Side-chain replacements in an antibody Fv against an aphid chromo shadow domain protein

The target was a chromo shadow domain-containing protein from Macrosiphum euphorbiae.

Target sequence: MANIATPTTKSFYVFNGFEAGLKPRDIINLKNYNGQNYFLIKWWKTEDPTFVKTEVANARCPLLVCEFYQKHTVFKGATILSKGKRNLT

Starting Fv, with heavy (HC) and light (LC) chains each numbered sequentially: VH: EVQLVESGGGLVQPGGSLRLSCAASGFTFSSYGMNWVRQAPGKGLEWVSYISSSGSSTYYADSVKGRFTISRDNAKNSLYLQMNSLRAEDTAVYYCARDLARDGRVLGPQALAYWGQGTLVTVSS VL: DIVMTQSPLSLPVTPGEPASISCRSSQSDPYGAGSNNVDWYLQKPGQSPQLLIYLASNRFSGVPDRFSGSGSGTDFTLKISRVEAEDVGVYYCMQFGKSDTFGQGTRLEIK

Modelled complex:
Amino acid sequence: MANIATPTTKSFYVFNGFEAGLKPRDIINLKNYNGQNYFLIKWWKTEDPTFVKTEVANARCPLLVCEFYQKHTVFKGATILSKGKRNLT
Amino acid sequence: EVQLVESGGGLVQPGGSLRLSCAASGFTFSSYGMNWVRQAPGKGLEWVSYISSSGSSTYYADSVKGRFTISRDNAKNSLYLQMNSLRAEDTAVYYCARDLARDGRVLGPQALAYWGQGTLVTVSS
Amino acid sequence: DIVMTQSPLSLPVTPGEPASISCRSSQSDPYGAGSNNVDWYLQKPGQSPQLLIYLASNRFSGVPDRFSGSGSGTDFTLKISRVEAEDVGVYYCMQFGKSDTFGQGTRLEIK
């Protein structure tokens, strides 16, 4: 994948911002491309988010990865022990 | 050669306002994120604010949030800092500084590679 | 809320001798181990700050190779292999982040 983005492209741009010393701000998407999973990471003090391989993100920003999965976890048939109460995140 | 020249410093009363400018030359201004960093007399450096190359993203130190506004005019190669509700603790030399790497095309290190000469802001009754 | 703590705060050095300055972050990088997003700056007397080292260990253009940086995580070090008179000034570390955070500075003086 190209590590250079142009202003007019909407392409799948892979760039490991951790190697440039960038701080991840948020993980905003998960995409599979050719059998490899990537997180779309928004970086502090940058214009555009970039795709990063999930194994890199899992190692370098595990808290954001956990928050991403928490936000995107859907609970069905919440526990009967709570009389229908559900914990949604 | 990269040049950054701050202006607009001066003496102002507490509660007053002041607008700082930074004139940029010798590089493509619209390709880089820009910073304000200040230094109180006899003290260390304090990062104040950041603005992205397009101006779409801004960040502030907690000490100035809500009182200071960073902006840029890429057509004029100029960076600005609007300072409102000034306090004695805002007294400092204010520097503008450019990031090492471009923003928005090829991402890279965001070290403060180039600095202006600074402009003094004094907040005193 | 990251605090960068420098040590020592004052560093008198005999010319030709080595110098070492430490910088410690108050928090491990919550985004993983091995972060090296710490930069080093020198402010010579009467001058603006200048970049020396970025990403813990990379010398900026024009910086003499007697300057070197190392470290990761929470502990970072700047070394000067042989101090020269022109190296006098205040050295700052800075950690890049949502808010950039400078250390309090280390004043290097010739004795």

All structures and binding effects described here were predicted by computation, and none was measured in a laboratory.

1. The LC L55->Y variant's affinity for the target was estimated to be far lower than that of the starting design. The leucine, in CDR-L2, had rested against target A20. With tyrosine, the complex could not be modelled reliably, so there were no new contacts to read. One possibility is that the aromatic ring fitted poorly where the smaller leucine had sat.

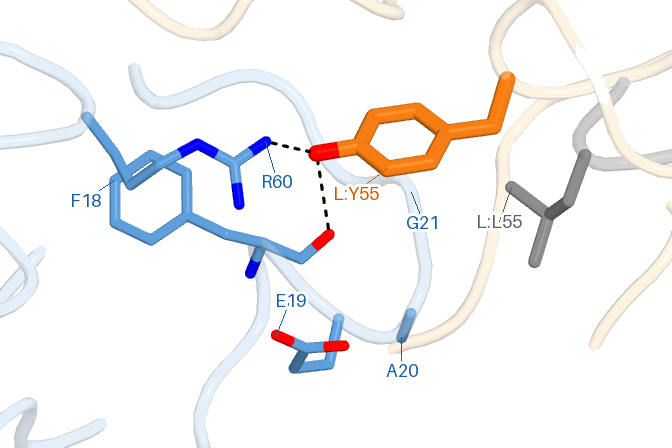
LC L55->Y near target E19, A20 and G21, with the old side chain in gray, the new one in orange and target residues in blue. Each close-up shows one of several predicted models, with close polar atoms joined by dashes; the text follows the consensus of the predictions, so the two can differ.

2. The predicted consequence of HC Y50->Q was weakened binding. This CDR-H2 tyrosine had lain against target K45 and hydrogen-bonded to its backbone. The variant's placement on the target was uncertain. Glutamine can form hydrogen bonds too, but it probably lacked the reach and flat surface to do both jobs.

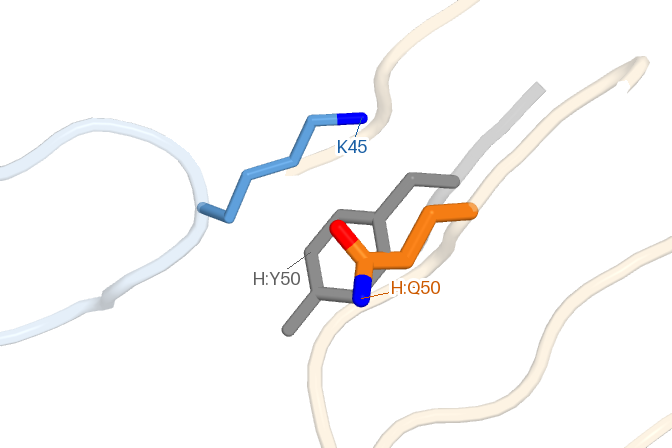
HC Y50->Q beside target K45.

3. If I had to sum up the prediction for LC D100->Q, it would be "much worse". The aspartate, in CDR-L3, had formed a salt bridge with target K45. No dependable arrangement emerged for the variant, but a neutral amide cannot balance a lysine's charge, so the missing ion pair was the likely cause.

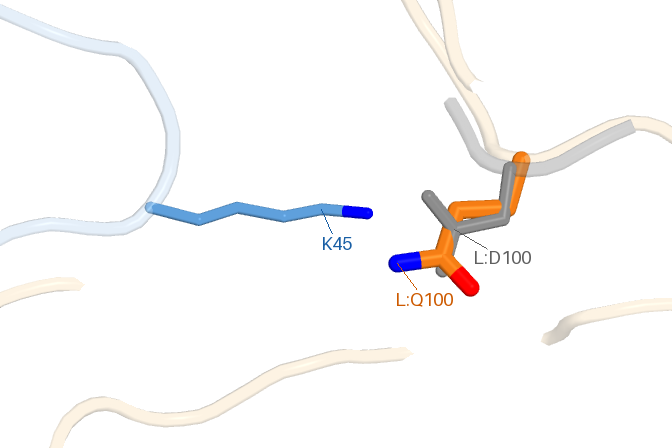
LC D100->Q beside target K45, with the variant laid onto the earlier design's pose.

4. The LC F96->I variant's computed affinity seemed about the same as that of the working design, which was still the starting Fv. The CDR-L3 phenylalanine had packed against target L22 and K45, whereas isoleucine only grazed target G21 and K45. Losing that packing at little cost suggested that the ring was not essential. With no clear gain, F96 stayed.

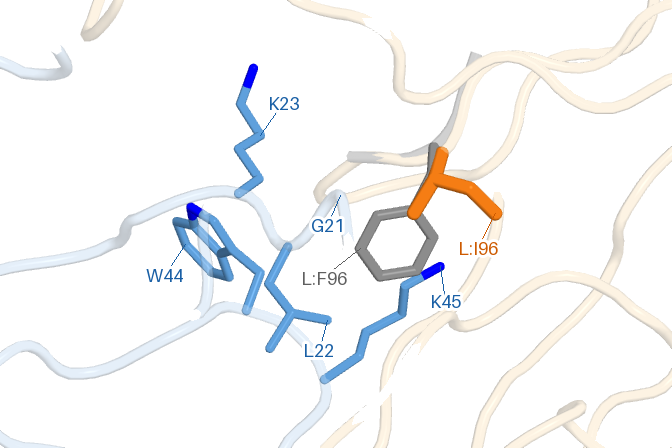
LC F96->I among target G21, L22, K23 and K45.

5. With LC Y31->F, the modelled interaction was undermined. The CDR-L1 tyrosine had leaned on target C61 and L64 and shared a backbone-to-backbone hydrogen bond with C61. Phenylalanine lacks only the hydroxyl, yet the variant had no well-defined binding position. The old contacts did not explain this, since none obviously needed that group.

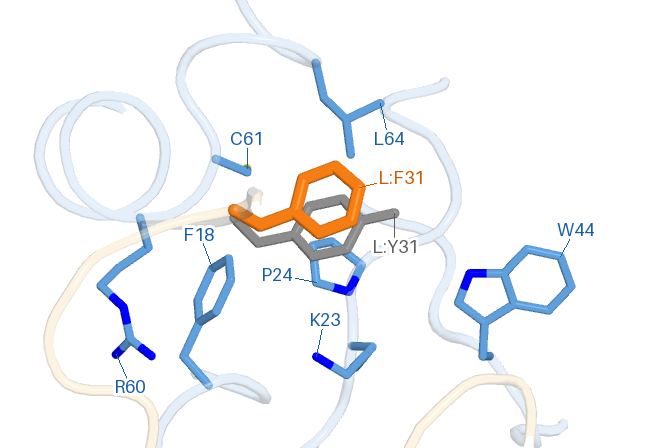
LC Y31->F near target R60, C61 and L64.

6. For LC L55->T, the predicted outcome was a large loss of affinity. Leucine had covered target A20, and the threonine variant could not be placed with any certainty. Since a larger residue and a smaller, more polar one had both fared badly, I inferred that this spot favored leucine's particular size and nonpolar shape.

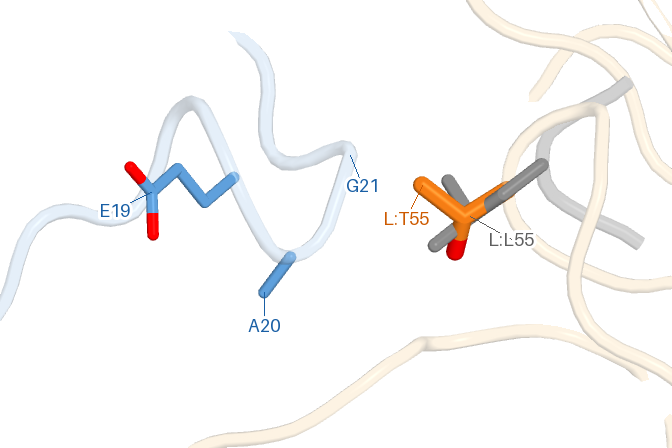
LC L55->T near target E19, A20 and G21.

7. The affinity of the LC N37->D + LC G97->Y variant was estimated to be below that of the working design. N37, in CDR-L1, had touched target G21, while the backbone of G97, in CDR-L3, had hydrogen-bonded to target K45. The variant's model was too uncertain to show what became of either contact. A new charge beside target G21 or a bulky ring in place of glycine could have been responsible, but the two effects could not be separated.

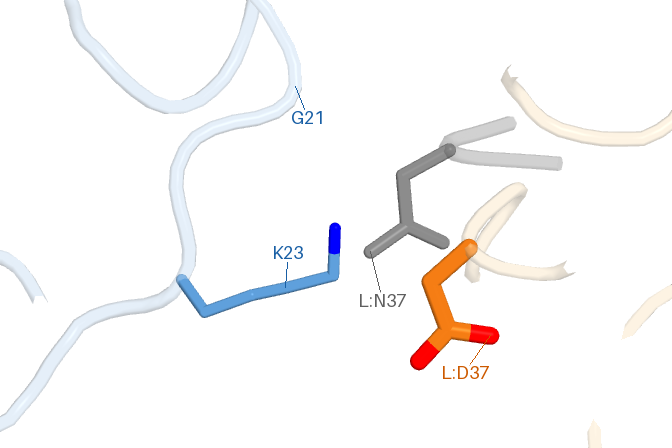
LC N37->D near target G21 and K23.

8. LC G32->D had the predicted consequence of strengthening binding. The CDR-L1 glycine had offered only a backbone hydrogen bond to target R60. Aspartate instead formed salt bridges with target K23 and R60 and packed against target F18, K23 and P24. Elsewhere, LC A33 gained contact with target R60, and LC F96 with target K23. Placing a carboxylate within reach of two positive side chains plausibly accounted for the gain. This variant became the working design.

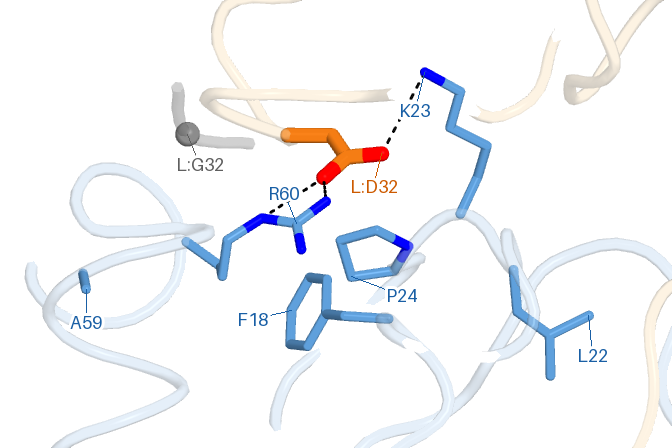
LC G32->D among target F18, K23, P24 and R60.

9. In a word, the prediction for LC N37->S was "better". In the working design, the asparagine had packed against target G21 and hydrogen-bonded to its backbone, and serine did both as well. The contacts therefore did not account for the improvement, although a smaller neutral side chain may have fitted more easily against the target backbone. S37 was carried forward alongside D32.

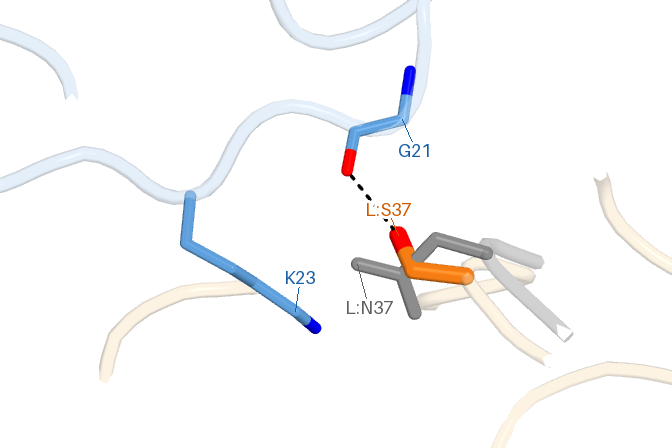
LC N37->S near target G21 and K23.

10. Compared with the working design, the HC D103->I + HC L107->S variant appeared to have lower predicted affinity. In CDR-H3, D103 had shared a backbone hydrogen bond with target E47, though it also brought two negative charges close together. L107 had covered target F15, L22 and T46. In the variant, isoleucine took over that patch and also reached target T50, but serine made no lasting contact, and HC Q110 lost its hold on target L22. The new packing apparently did not repay these losses, though neither replacement could be blamed individually.

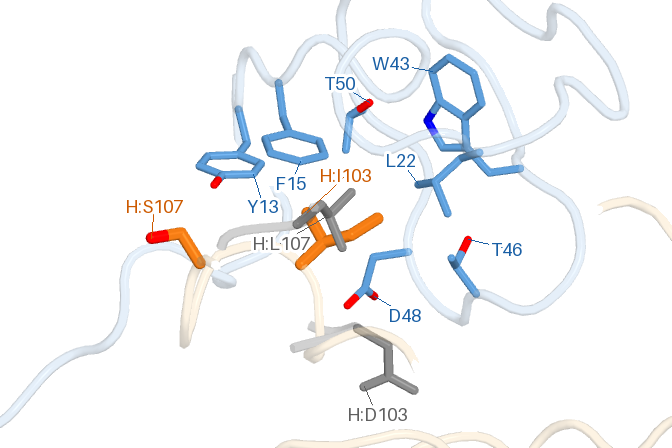
HC D103->I + HC L107->S near target F15, L22, T46 and T50, with the old binder laid onto the new pose.

11. HC Q110->L + LC K98->E undermined the computed interaction. At CDR-H3 position 110, glutamine had touched target L22, and leucine touched both L22 and K45. At CDR-L3 position 98, glutamate lay against target W44 just as lysine had. These contacts offered no clear explanation. The charge reversal or the loss of the polar amide may have mattered, but neither was tried alone.

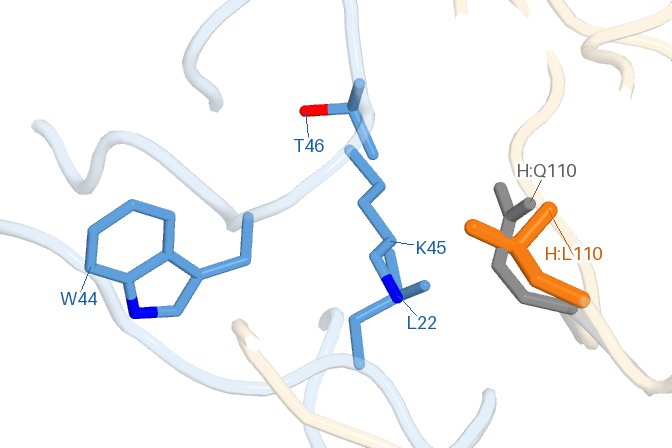
HC Q110->L near target L22, W44, K45 and T46.

12. For LC S99->V, the prediction was essentially no change in affinity. This CDR-L3 position only brushed target K45, whether it held serine or valine. It probably sat too far toward the edge of the interface for a small nonpolar group to add anything, and the working design kept S99.

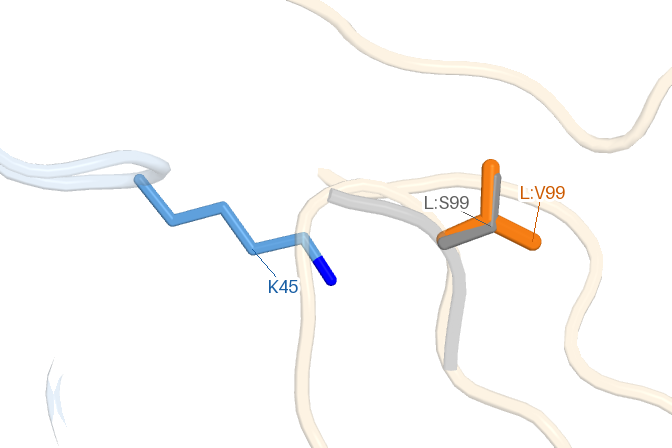
LC S99->V beside target K45.

13. The LC L55->R + LC F96->Q variant's affinity was estimated to be far below that of the working design. L55 had still been resting on target A20, and F96 on target K23 and K45. No trustworthy model of the new complex was obtained. Given the earlier results at both positions, I suspected the long, charged arginine more, but a polar glutamine at 96 could also have contributed.

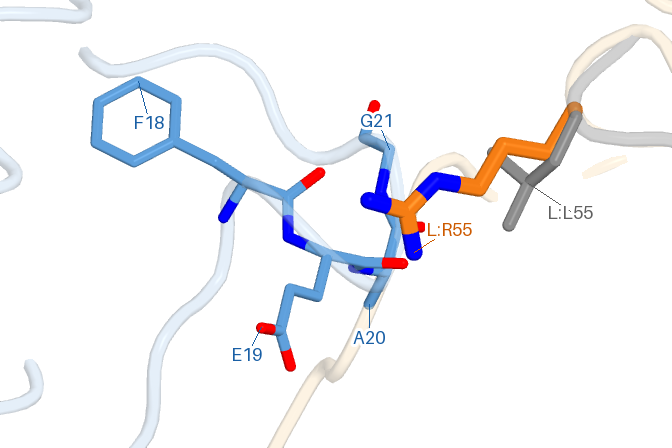
LC L55->R near target E19, A20 and G21, with the variant laid onto the earlier design's pose.

14. The modelled consequence of HC D99->N + HC R105->Y was stronger binding. Both positions lay in CDR-H3, and 99 had no stable target contact before or after. R105 had only skimmed target Y13 and D48, whereas tyrosine packed against target T9, K10 and Y13 and hydrogen-bonded through its backbone to target D48. HC L107 also gained packing and a backbone hydrogen bond with target Y13, and HC P109 reached target A20. The ring may have helped seat the loop, but N99 could have shaped it indirectly, so the credit belonged to the pair. Both entered the working design.

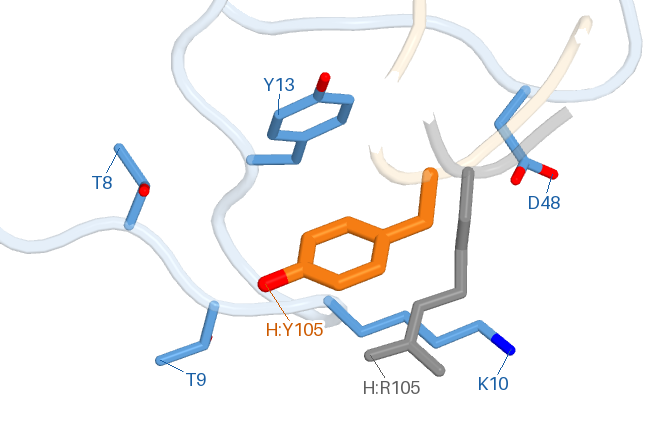
HC R105->Y among target T9, K10, Y13 and D48.

15. My one-word summary of the prediction for HC D103->Q would be "worse". Glutamine removed the negative charge near target E47 and hydrogen-bonded to the backbone of target K45, but the backbone bond to E47 disappeared. HC Y105 also lost its contact with target T9 and its bond to target D48, and HC L107 lost its bond to target Y13. Aspartate may have held CDR-H3 in a useful shape that outweighed the repulsion, which would also fit the earlier variant containing isoleucine here. D103 stayed.

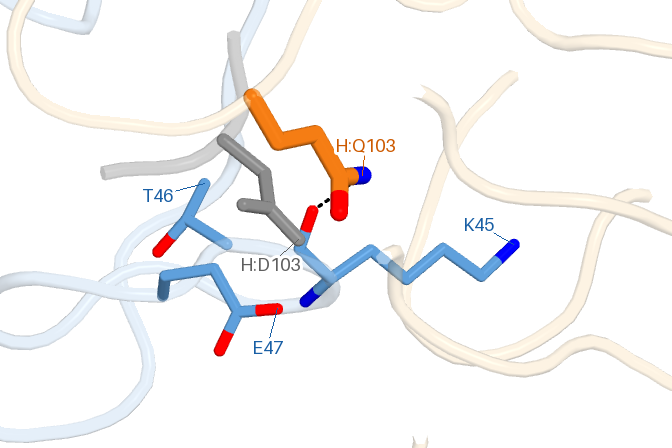
HC D103->Q near target K45, T46 and E47.

The best design overall was variant 14, which carried LC G32->D + LC N37->S + HC D99->N + HC R105->Y. It was predicted to bind far better than the starting Fv, and its interface was modelled with confidence.

Final sequence: VH: EVQLVESGGGLVQPGGSLRLSCAASGFTFSSYGMNWVRQAPGKGLEWVSYISSSGSSTYYADSVKGRFTISRDNAKNSLYLQMNSLRAEDTAVYYCARNLARDGYVLGPQALAYWGQGTLVTVSS VL: DIVMTQSPLSLPVTPGEPASISCRSSQSDPYDAGSNSVDWYLQKPGQSPQLLIYLASNRFSGVPDRFSGSGSGTDFTLKISRVEAEDVGVYYCMQFGKSDTFGQGTRLEIK

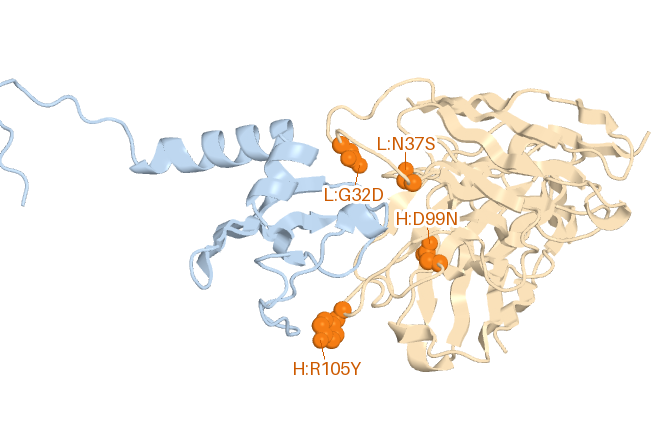
The whole final complex, with the target in pale blue, the binder in pale orange and the side chains that differ from the start as orange spheres.

The predictions favored acidic partners for this target's basic residues: LC D100 for target K45, LC D32 for target K23 and R60, and LC D29 for target K23. Target K45 was also held by HC Y50, HC Y59 and the backbone of LC G97. Target E47 took hydrogen bonds from HC S52, S53, S54 and S56, although these were never varied.

For packing, the models favored leucine at LC 55 against target A20 and a small polar serine at LC 37 against target G21. They preferred tyrosine at LC 31, which in the final complex lay on target L63 and L64 and hydrogen-bonded to target E67, a possible role for its hydroxyl. In CDR-H3, they favored Y105 (introduced with N99) against target T9, K10 and Y13, and L107 against target Y13, F15 and T46.

LC 96 tolerated isoleucine and LC 99 tolerated valine, without clear benefit. The predictions argued against changing the size or polarity of LC L55, giving up the tyrosines at HC 50 and LC 31, or neutralizing LC D100. They also argued against removing HC D103 merely because it sat near a like charge.